Minibinder design against a bacterial CinA C-terminal domain

A phenylalanine on a β-strand is the most distinctive residue of this site on a bacterial CinA C-terminal domain-containing protein. The binder is a 75-residue miniprotein. All structures and binding effects described here come from computation rather than experiment.

Target sequence: MPPDLAIHLVPQIEEIQRELSQRRETVSTAESCTGGLLASWLTQLPGSSAVYLGGVSAYANSVKQQVLHVDQKLLNNYGAVSPEVAQAMAASIRKLTGSTYALSITGIAGPGGGTAEKPVGTVFCGIASPRGVRFVHLGLSGDRDSIRHQSAQRAIAELKEEIPK

Starting binder: MPDISELSDEDELELLAANARLAWRLGETASRIHADPRVAARQLREILRRLRELDEDDEEAAATLRRFADRFERQ

This is the structural model for those sequences.
Amino acid sequence: MPPDLAIHLVPQIEEIQRELSQRRETVSTAESCTGGLLASWLTQLPGSSAVYLGGVSAYANSVKQQVLHVDQKLLNNYGAVSPEVAQAMAASIRKLTGSTYALSITGIAGPGGGTAEKPVGTVFCGIASPRGVRFVHLGLSGDRDSIRHQSAQRAIAELKEEIPK
Amino acid sequence: MPDISELSDEDELELLAANARLAWRLGETASRIHADPRVAARQLREILRRLRELDEDDEEAAATLRRFADRFERQ
Repeated sequence: MPPDLAIHLVPQIEEIQRELSQRRETVSTAESCTGGLLASWLTQLPGSSAVYLGGVSAYANSVKQQVLHVDQKLLNNYGAVSPEVAQAMAASIRKLTGSTYALSITGIAGPGGGTAEKPVGTVFCGIASPRGVRFVHLGLSGDRDSIRHQSAQRAIAELKEEIPK
Repeated sequence: MPDISELSDEDELELLAANARLAWRLGETASRIHADPRVAARQLREILRRLRELDEDDEEAAATLRRFADRFERQ
């Protein structure tokens, strides 16, 4: 899959952009394993500046702590790849940017870094919105690039579900 | 009544962490803490009920959920 927005995702991104624009709502991102891919997709189409405020590529734990203010205790107790940290990342970027919605992604894209409890493909997506904060666990398969792409695709789908109908 | 986003940063993180841990122990692949404290309290009580039914016990996280549920219900 090329690094650009896949053609089958264009209608979904267009719909989200239209919905957010009509509602005068905004979105921000905090990404670990996807490295900025989610932000790239959310800014790919014309008009994205009306709805996308910005994001942090919080690849290192120190960036999660220092920039996103994720509590060191959460990182120490649960690890960076955890529902606790995913939710904290999303809640923090939402507060920092003042966006309506926020998406976070942290996970193990591989090929290394997995454990028995959290194998390669373990990904958490955090979603923060006016309705609260939630996480979704993804058990993904494939190589590193595929896991990163699937993570970003699922975060987009979760954003679409979070916007009121 | 203020929503849960008006909790101090420390309280919010404590609640999010405890809720996520217990939801994960219950086998949930997804979980939300609702911003409306009345809805949130019901959700926290439901998690606590399910833990008792499964005889699961993470006492520290459960105590945290009870504290916040009690607090939200007094609002």

The phenylalanine is the target's F135, in a strand that runs from V133 to H137. Nearby, target helices present P83, E84, Q87, K95 and E162. Mutations are always in the binder, and every residue mentioned with a number above 70 belongs to the target. Each step is made on the best design so far and compared with it. At the outset that is the starting binder, which cannot be placed on the target with any confidence.

Step 1. T29S, in a binder loop, improves the modelled interface. The binder now settles into a defined position, with S29 resting against the target's V136. Serine keeps the hydroxyl of threonine but lacks its methyl branch, which may help the loop fit beside the target strand. With no reliable earlier pose for comparison, that explanation is tentative. T29S is carried forward.

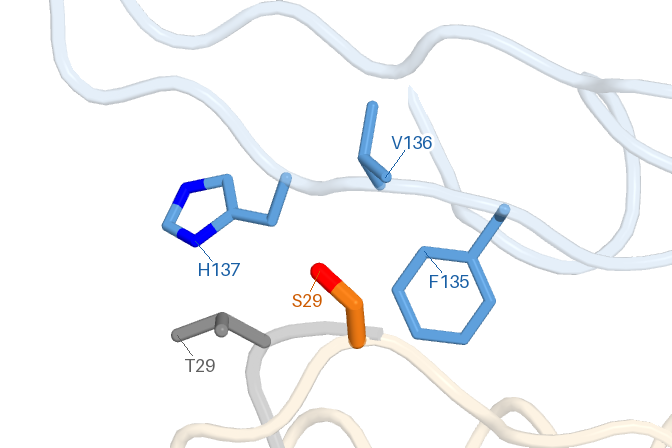
T29S near the target's F135, V136 and H137, with the old side chain in gray, the new one in orange and target residues in blue. Throughout, dashed lines are the polar contacts of just the one model drawn; the text goes by what most predictions agree on, which may be fewer bonds.

Step 2. A20R, in the binder's first helix, is predicted to destabilize the complex severely. A20 fits against the target's P83 and F135, whereas the arginine variant has no dependable placement. A methyl group suits a close approach to these two nonpolar rings, and there is probably no room for a long, charged side chain. The alanine stays.

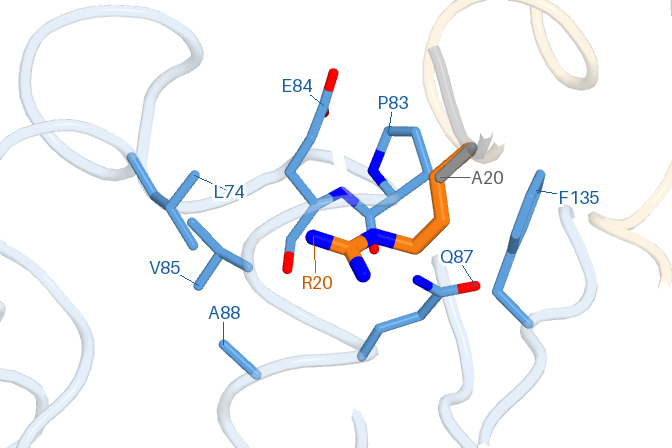
A20R laid onto the earlier design's pose, with target residues including P83, E84, Q87 and F135.

Step 3. With R21F, one position further along the helix, the modelled interface deteriorates. R21 lies against the target's Y78 and forms a salt bridge with E84. Phenylalanine could in principle pair with the tyrosine ring, but it offers nothing to a carboxylate, and the binder's position becomes uncertain. Losing a polar partner for E84 is a plausible cause. The mutation is dropped.

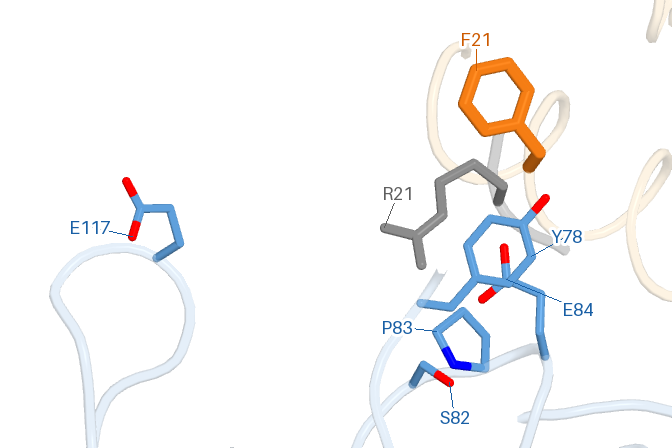
R21F with the surrounding target residues, including Y78, P83 and E84.

Step 4. R21T/R32A is predicted to destabilize the complex greatly, and no reliable pose remains. The pair removes the arginine that meets the target's Y78 and E84, along with a second one in the binder's first strand. That residue, R32, lies along the target's R131, G132 and R134 and forms a salt bridge with E162, a partner that alanine can neither reach nor complement. Because the mutations come together, this step cannot divide the loss between them. Neither is kept.

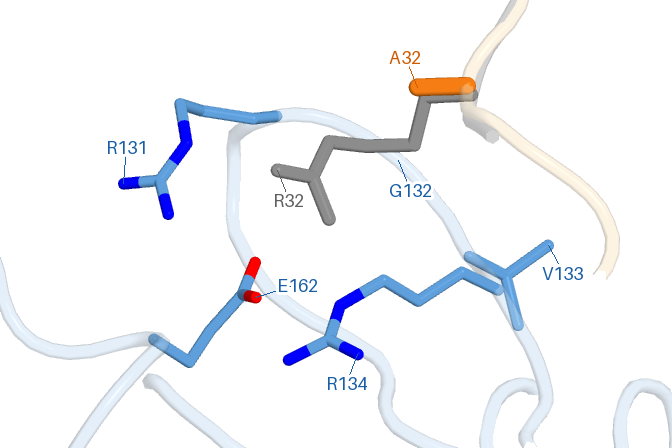
R32A laid onto the earlier design's pose, near the target's R131, G132, R134 and E162.

Step 5. The modelled interface also deteriorates with R32Q alone. R32 sits close to the like charges of the target's R131 and R134, so a neutral polar residue might seem a better match. Glutamine, however, is shorter and cannot form the salt bridge with E162, and the variant finds no well-defined position. The bridge and the long side chain's contacts appear to outweigh any repulsion. R32 is retained.

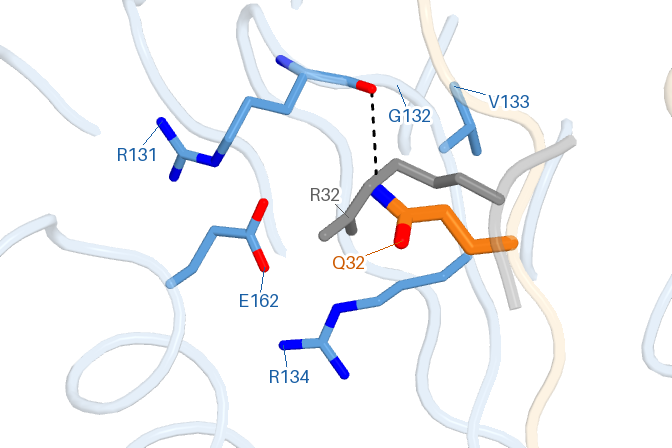
R32Q beside the target's R131 to R134 segment and E162.

Step 6. S29M/R32M makes the modelled interface deteriorate sharply. The small loop serine that touches the target's V136 becomes a much longer residue, while the strand arginine loses the charge that pairs with E162. The binder can no longer be placed reliably. Crowding in the loop, the missing salt bridge or both could be responsible, and the pair is discarded.

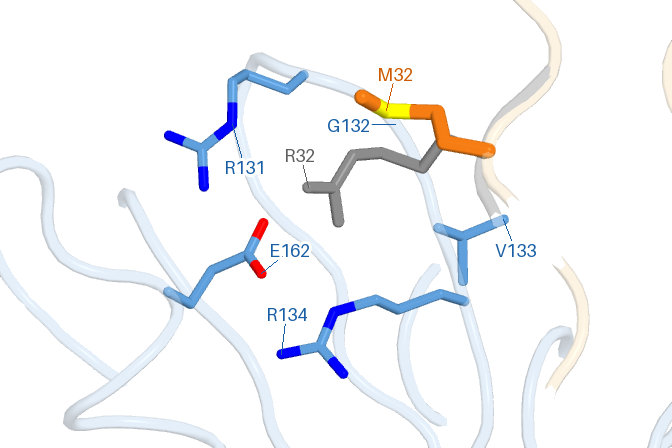
R32M laid onto the earlier design's pose, with the target's R131, R134 and E162 nearby.

Step 7. A23L, in the first helix, leaves the modelled interface essentially unchanged. Alanine and leucine both contact the target's F135, so this position seems to have room for a larger nonpolar group without gaining from it. A salt bridge appears elsewhere, between the binder's E10 and the target's K73, but brings no net advantage. The best design so far still carries only T29S.

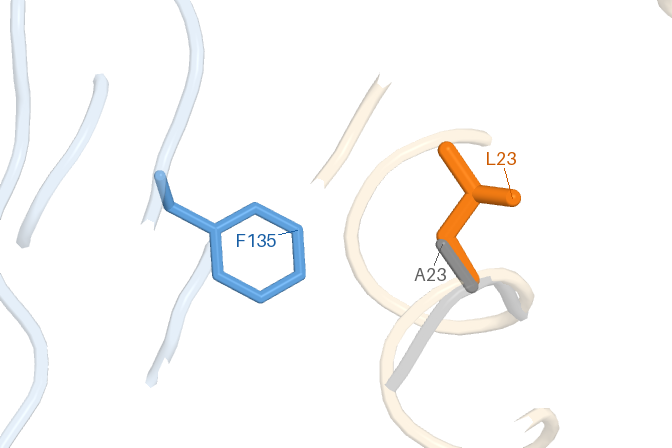
A23L next to the target's F135.

Step 8. A30S, in the first strand, is predicted to stabilize the complex. A30 simply touches the target's F135, whereas S30 hydrogen-bonds to that residue's backbone and rests against V136. A small hydroxyl is well suited to the polar backbone groups along a strand edge, which probably contributes to the gain.

Other contacts shift as well. The binder's E12 gains a salt bridge with the target's K95, A20 reaches E84, and L13 moves from D71 to A88. The binder's W24 loses touch with K118, as does S29 with V136. The benefit may therefore lie partly in how the whole binder sits. A30S joins the best design so far.

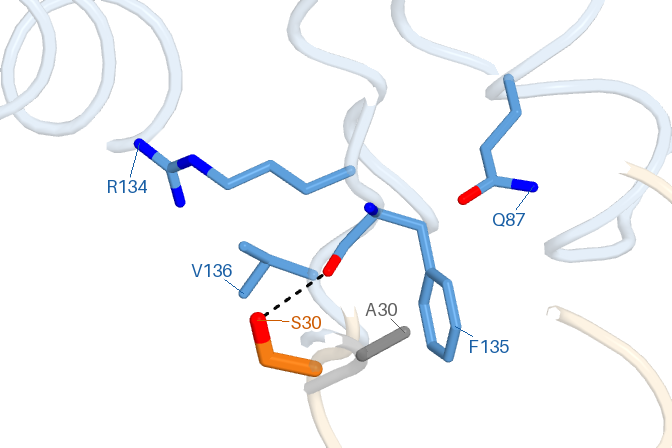
A30S with the target's Q87, R134, F135 and V136.

Step 9. S31V/R32M, a pair of neighbours in the same strand, is predicted to destabilize the complex. S31 lies against the target's F135, and their backbones share a hydrogen bond. V31 loses that bond and only grazes Q87 and V133 to F135. M32 lies along the target's R131 and R134 but has no salt bridge with E162.

Meanwhile, the binder's S30 takes up a backbone-to-backbone bond with F135 and leaves V136, and W24 trades H137 for K118. The strand pairing seems to be disturbed, although neither mutation can be singled out. Both are set aside.

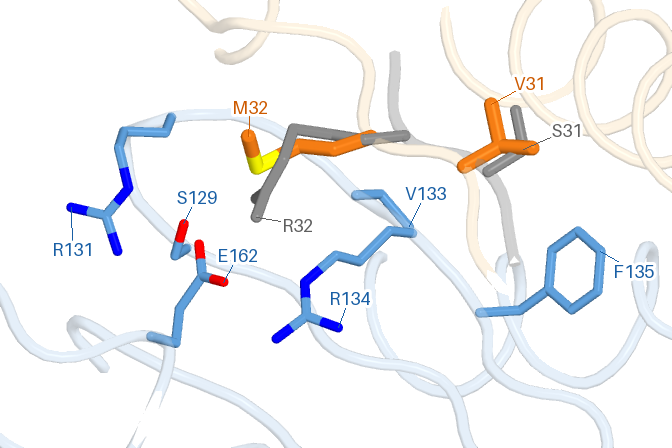
S31V/R32M with target residues including R131, V133, R134, F135 and E162.

Step 10. With R21T on its own, the modelled interface improves. In the current pose, the helix residue R21 touches the target's Y78 but no longer forms a salt bridge with E84. T21 gives up the tyrosine contact and hydrogen-bonds to E84. A short hydroxyl-bearing residue may serve this carboxylate better than a flexible arginine does, and phenylalanine offered it no hydrogen bond at all. The result hints that R32A caused the loss in step 4, though that design lacked S30. R21T is carried forward.

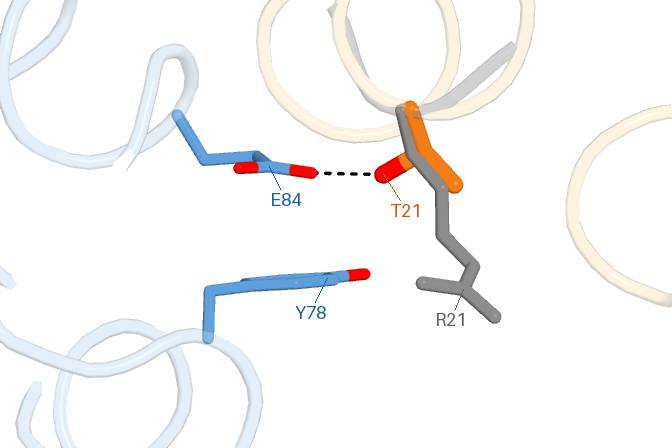
R21T near the target's Y78 and E84.

Step 11. A large deterioration of the modelled interface follows E12K, early in the first helix. E12 forms a salt bridge with the target's K95, and the lysine variant has no trustworthy pose. Reversing the charge would both remove the attraction and bring two positive groups together, which is the likely explanation. The glutamate stays.

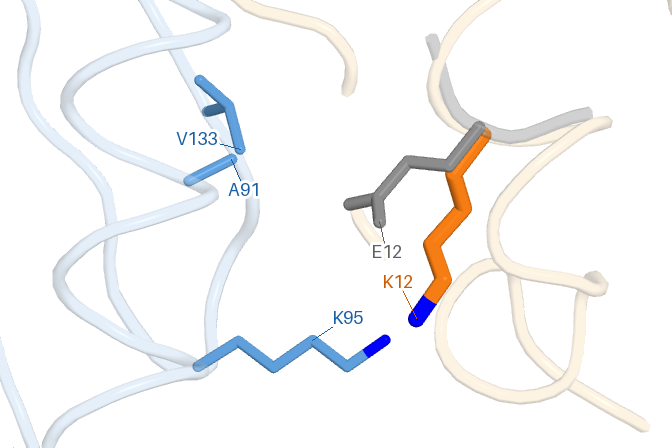
E12K with the target's A91, K95 and V133.

Step 12. I33V, in the first strand, is predicted to stabilize the complex. Both residues make the same backbone hydrogen bond with the target's V133, and both have the β-branched shape that favors a strand. Valine is one carbon smaller, but the contacts do not explain the gain. The mutation is kept.

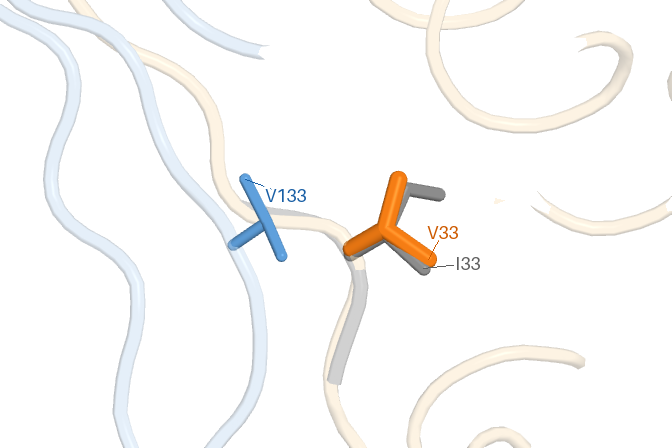
I33V beside the target's V133.

Step 13. S30F is predicted to be strongly destabilizing to the complex. The strand serine hydrogen-bonds to the backbone of the target's F135 and touches V136, while the phenylalanine variant cannot be positioned with confidence. A rigid aromatic ring has no hydroxyl to offer and probably crowds the place where the two strands meet. S30 remains.

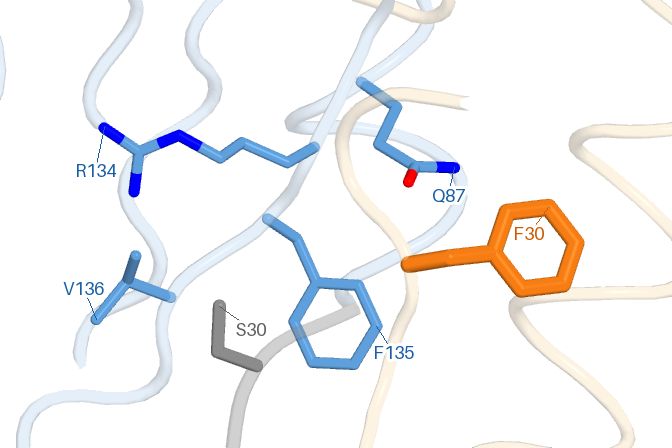
S30F laid onto the earlier design's pose, among the target's Q87, R134, F135 and V136.

Step 14. The modelled interface improves with W24Y/E28M. In the first helix, W24 contacts the target's P83, F124, F135 and H137, and Y24 keeps all of these except F135. In the following loop, E28 and M28 alike make only glancing contact with F135. The smaller ring may fit this patch more comfortably, or removing a charge near F135 may help. The contacts do not settle it, and neither mutation is tested alone. Both go into the best design so far.

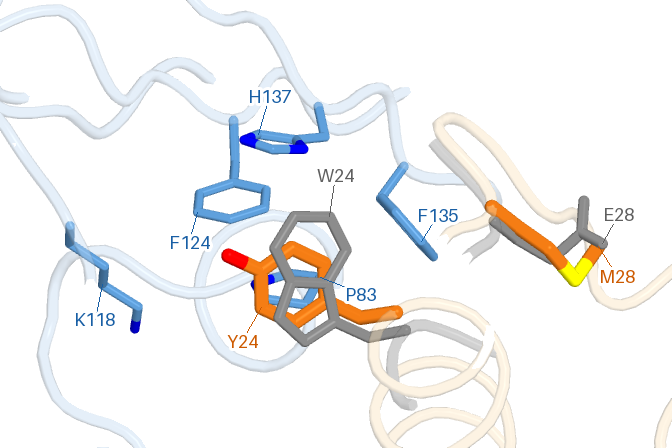
W24Y/E28M with the target's P83, K118, F124, F135 and H137.

Step 15. S30Q has no appreciable effect on the modelled interface. Glutamine keeps the contact with the target's V136 and hydrogen-bonds to R134 in place of the F135 backbone. This strand position evidently accepts a longer residue if it is flexible and polar, which suggests that length alone was not the problem with phenylalanine. With nothing gained, serine is retained.

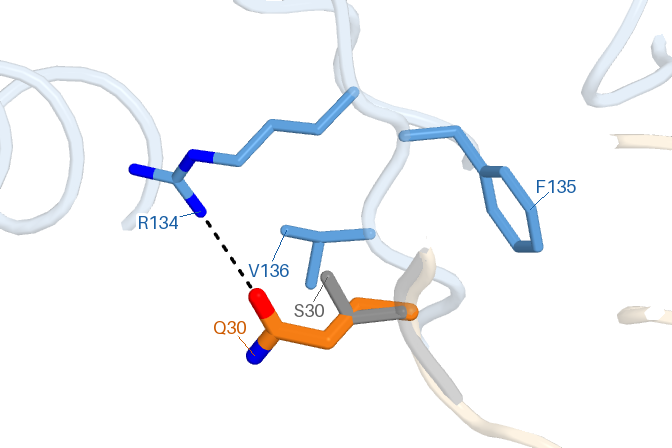
S30Q near the target's R134, F135 and V136.

Step 16. E12L is predicted to destabilize the complex substantially. The salt bridge from the binder's helix to the target's K95 disappears, and leucine finds no lasting contact to replace it. The binder's R32 also loses its contact with R131. Since a neutral residue fares badly here, as a positive one does, the acidic group itself appears to matter. E12L is not kept.

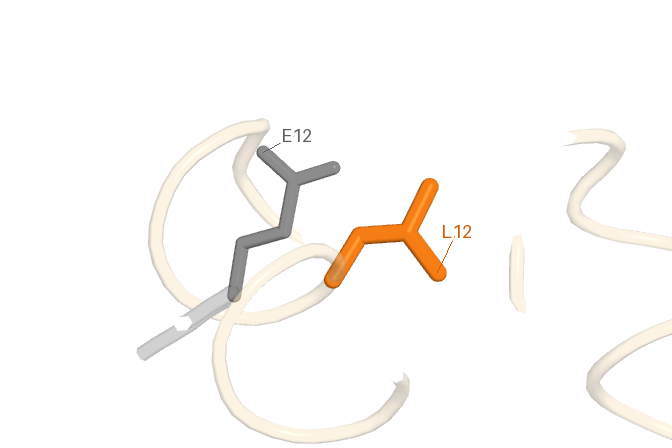
E12L, with the old binder laid onto the new pose and no target residue close enough to be drawn.

The best design overall is the one from step 14, which carries R21T/W24Y/E28M/S29S-adjacent changes in both the helix and the strand: in full, R21T/W24Y/E28M/T29S/A30S/I33V. Its modelled interface is greatly improved over the start and is predicted with confidence.

Final binder: MPDISELSDEDELELLAANATLAYRLGMSSSRVHADPRVAARQLREILRRLRELDEDDEEAAATLRRFADRFERQ

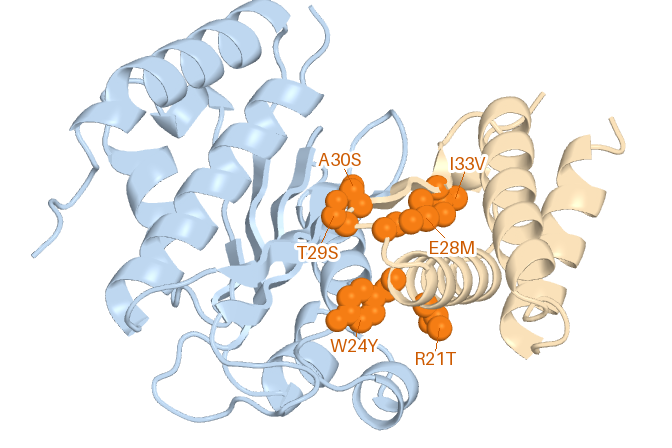
The final complex, with the target in pale blue, the binder in pale orange and the side chains that differ from the start as orange spheres.

The predictions favor a binder that pairs a strand with the target's R131 to H137 segment and lays a helix over F135. Backbone hydrogen bonds join the binder's S29 to H137, S31 to F135, V33 to V133 and A35 to R131. Along this stretch the preferred side chains are serine at 29 and 31, serine or glutamine at 30, and valine at 33. Arginine is favored at 32, where it reaches E162 despite the target arginines beside it.

On the helix, the predictions favor an acid at 12 for the target's K95, which the binder's D9 also engages. L13 covers the target's D71 and L74, and L16 covers V133. Position 20 should stay small against P83 and F135, while 23 accepts alanine or leucine. Threonine at 21 supplies a hydrogen bond to E84, and an aromatic ring at 24 meets P83, F124 and H137, with tyrosine favored in combination with M28. The changes to avoid are removing or reversing the charge at 12, neutralizing 32, putting a long charged residue at 20, and placing phenylalanine at 21 or 30.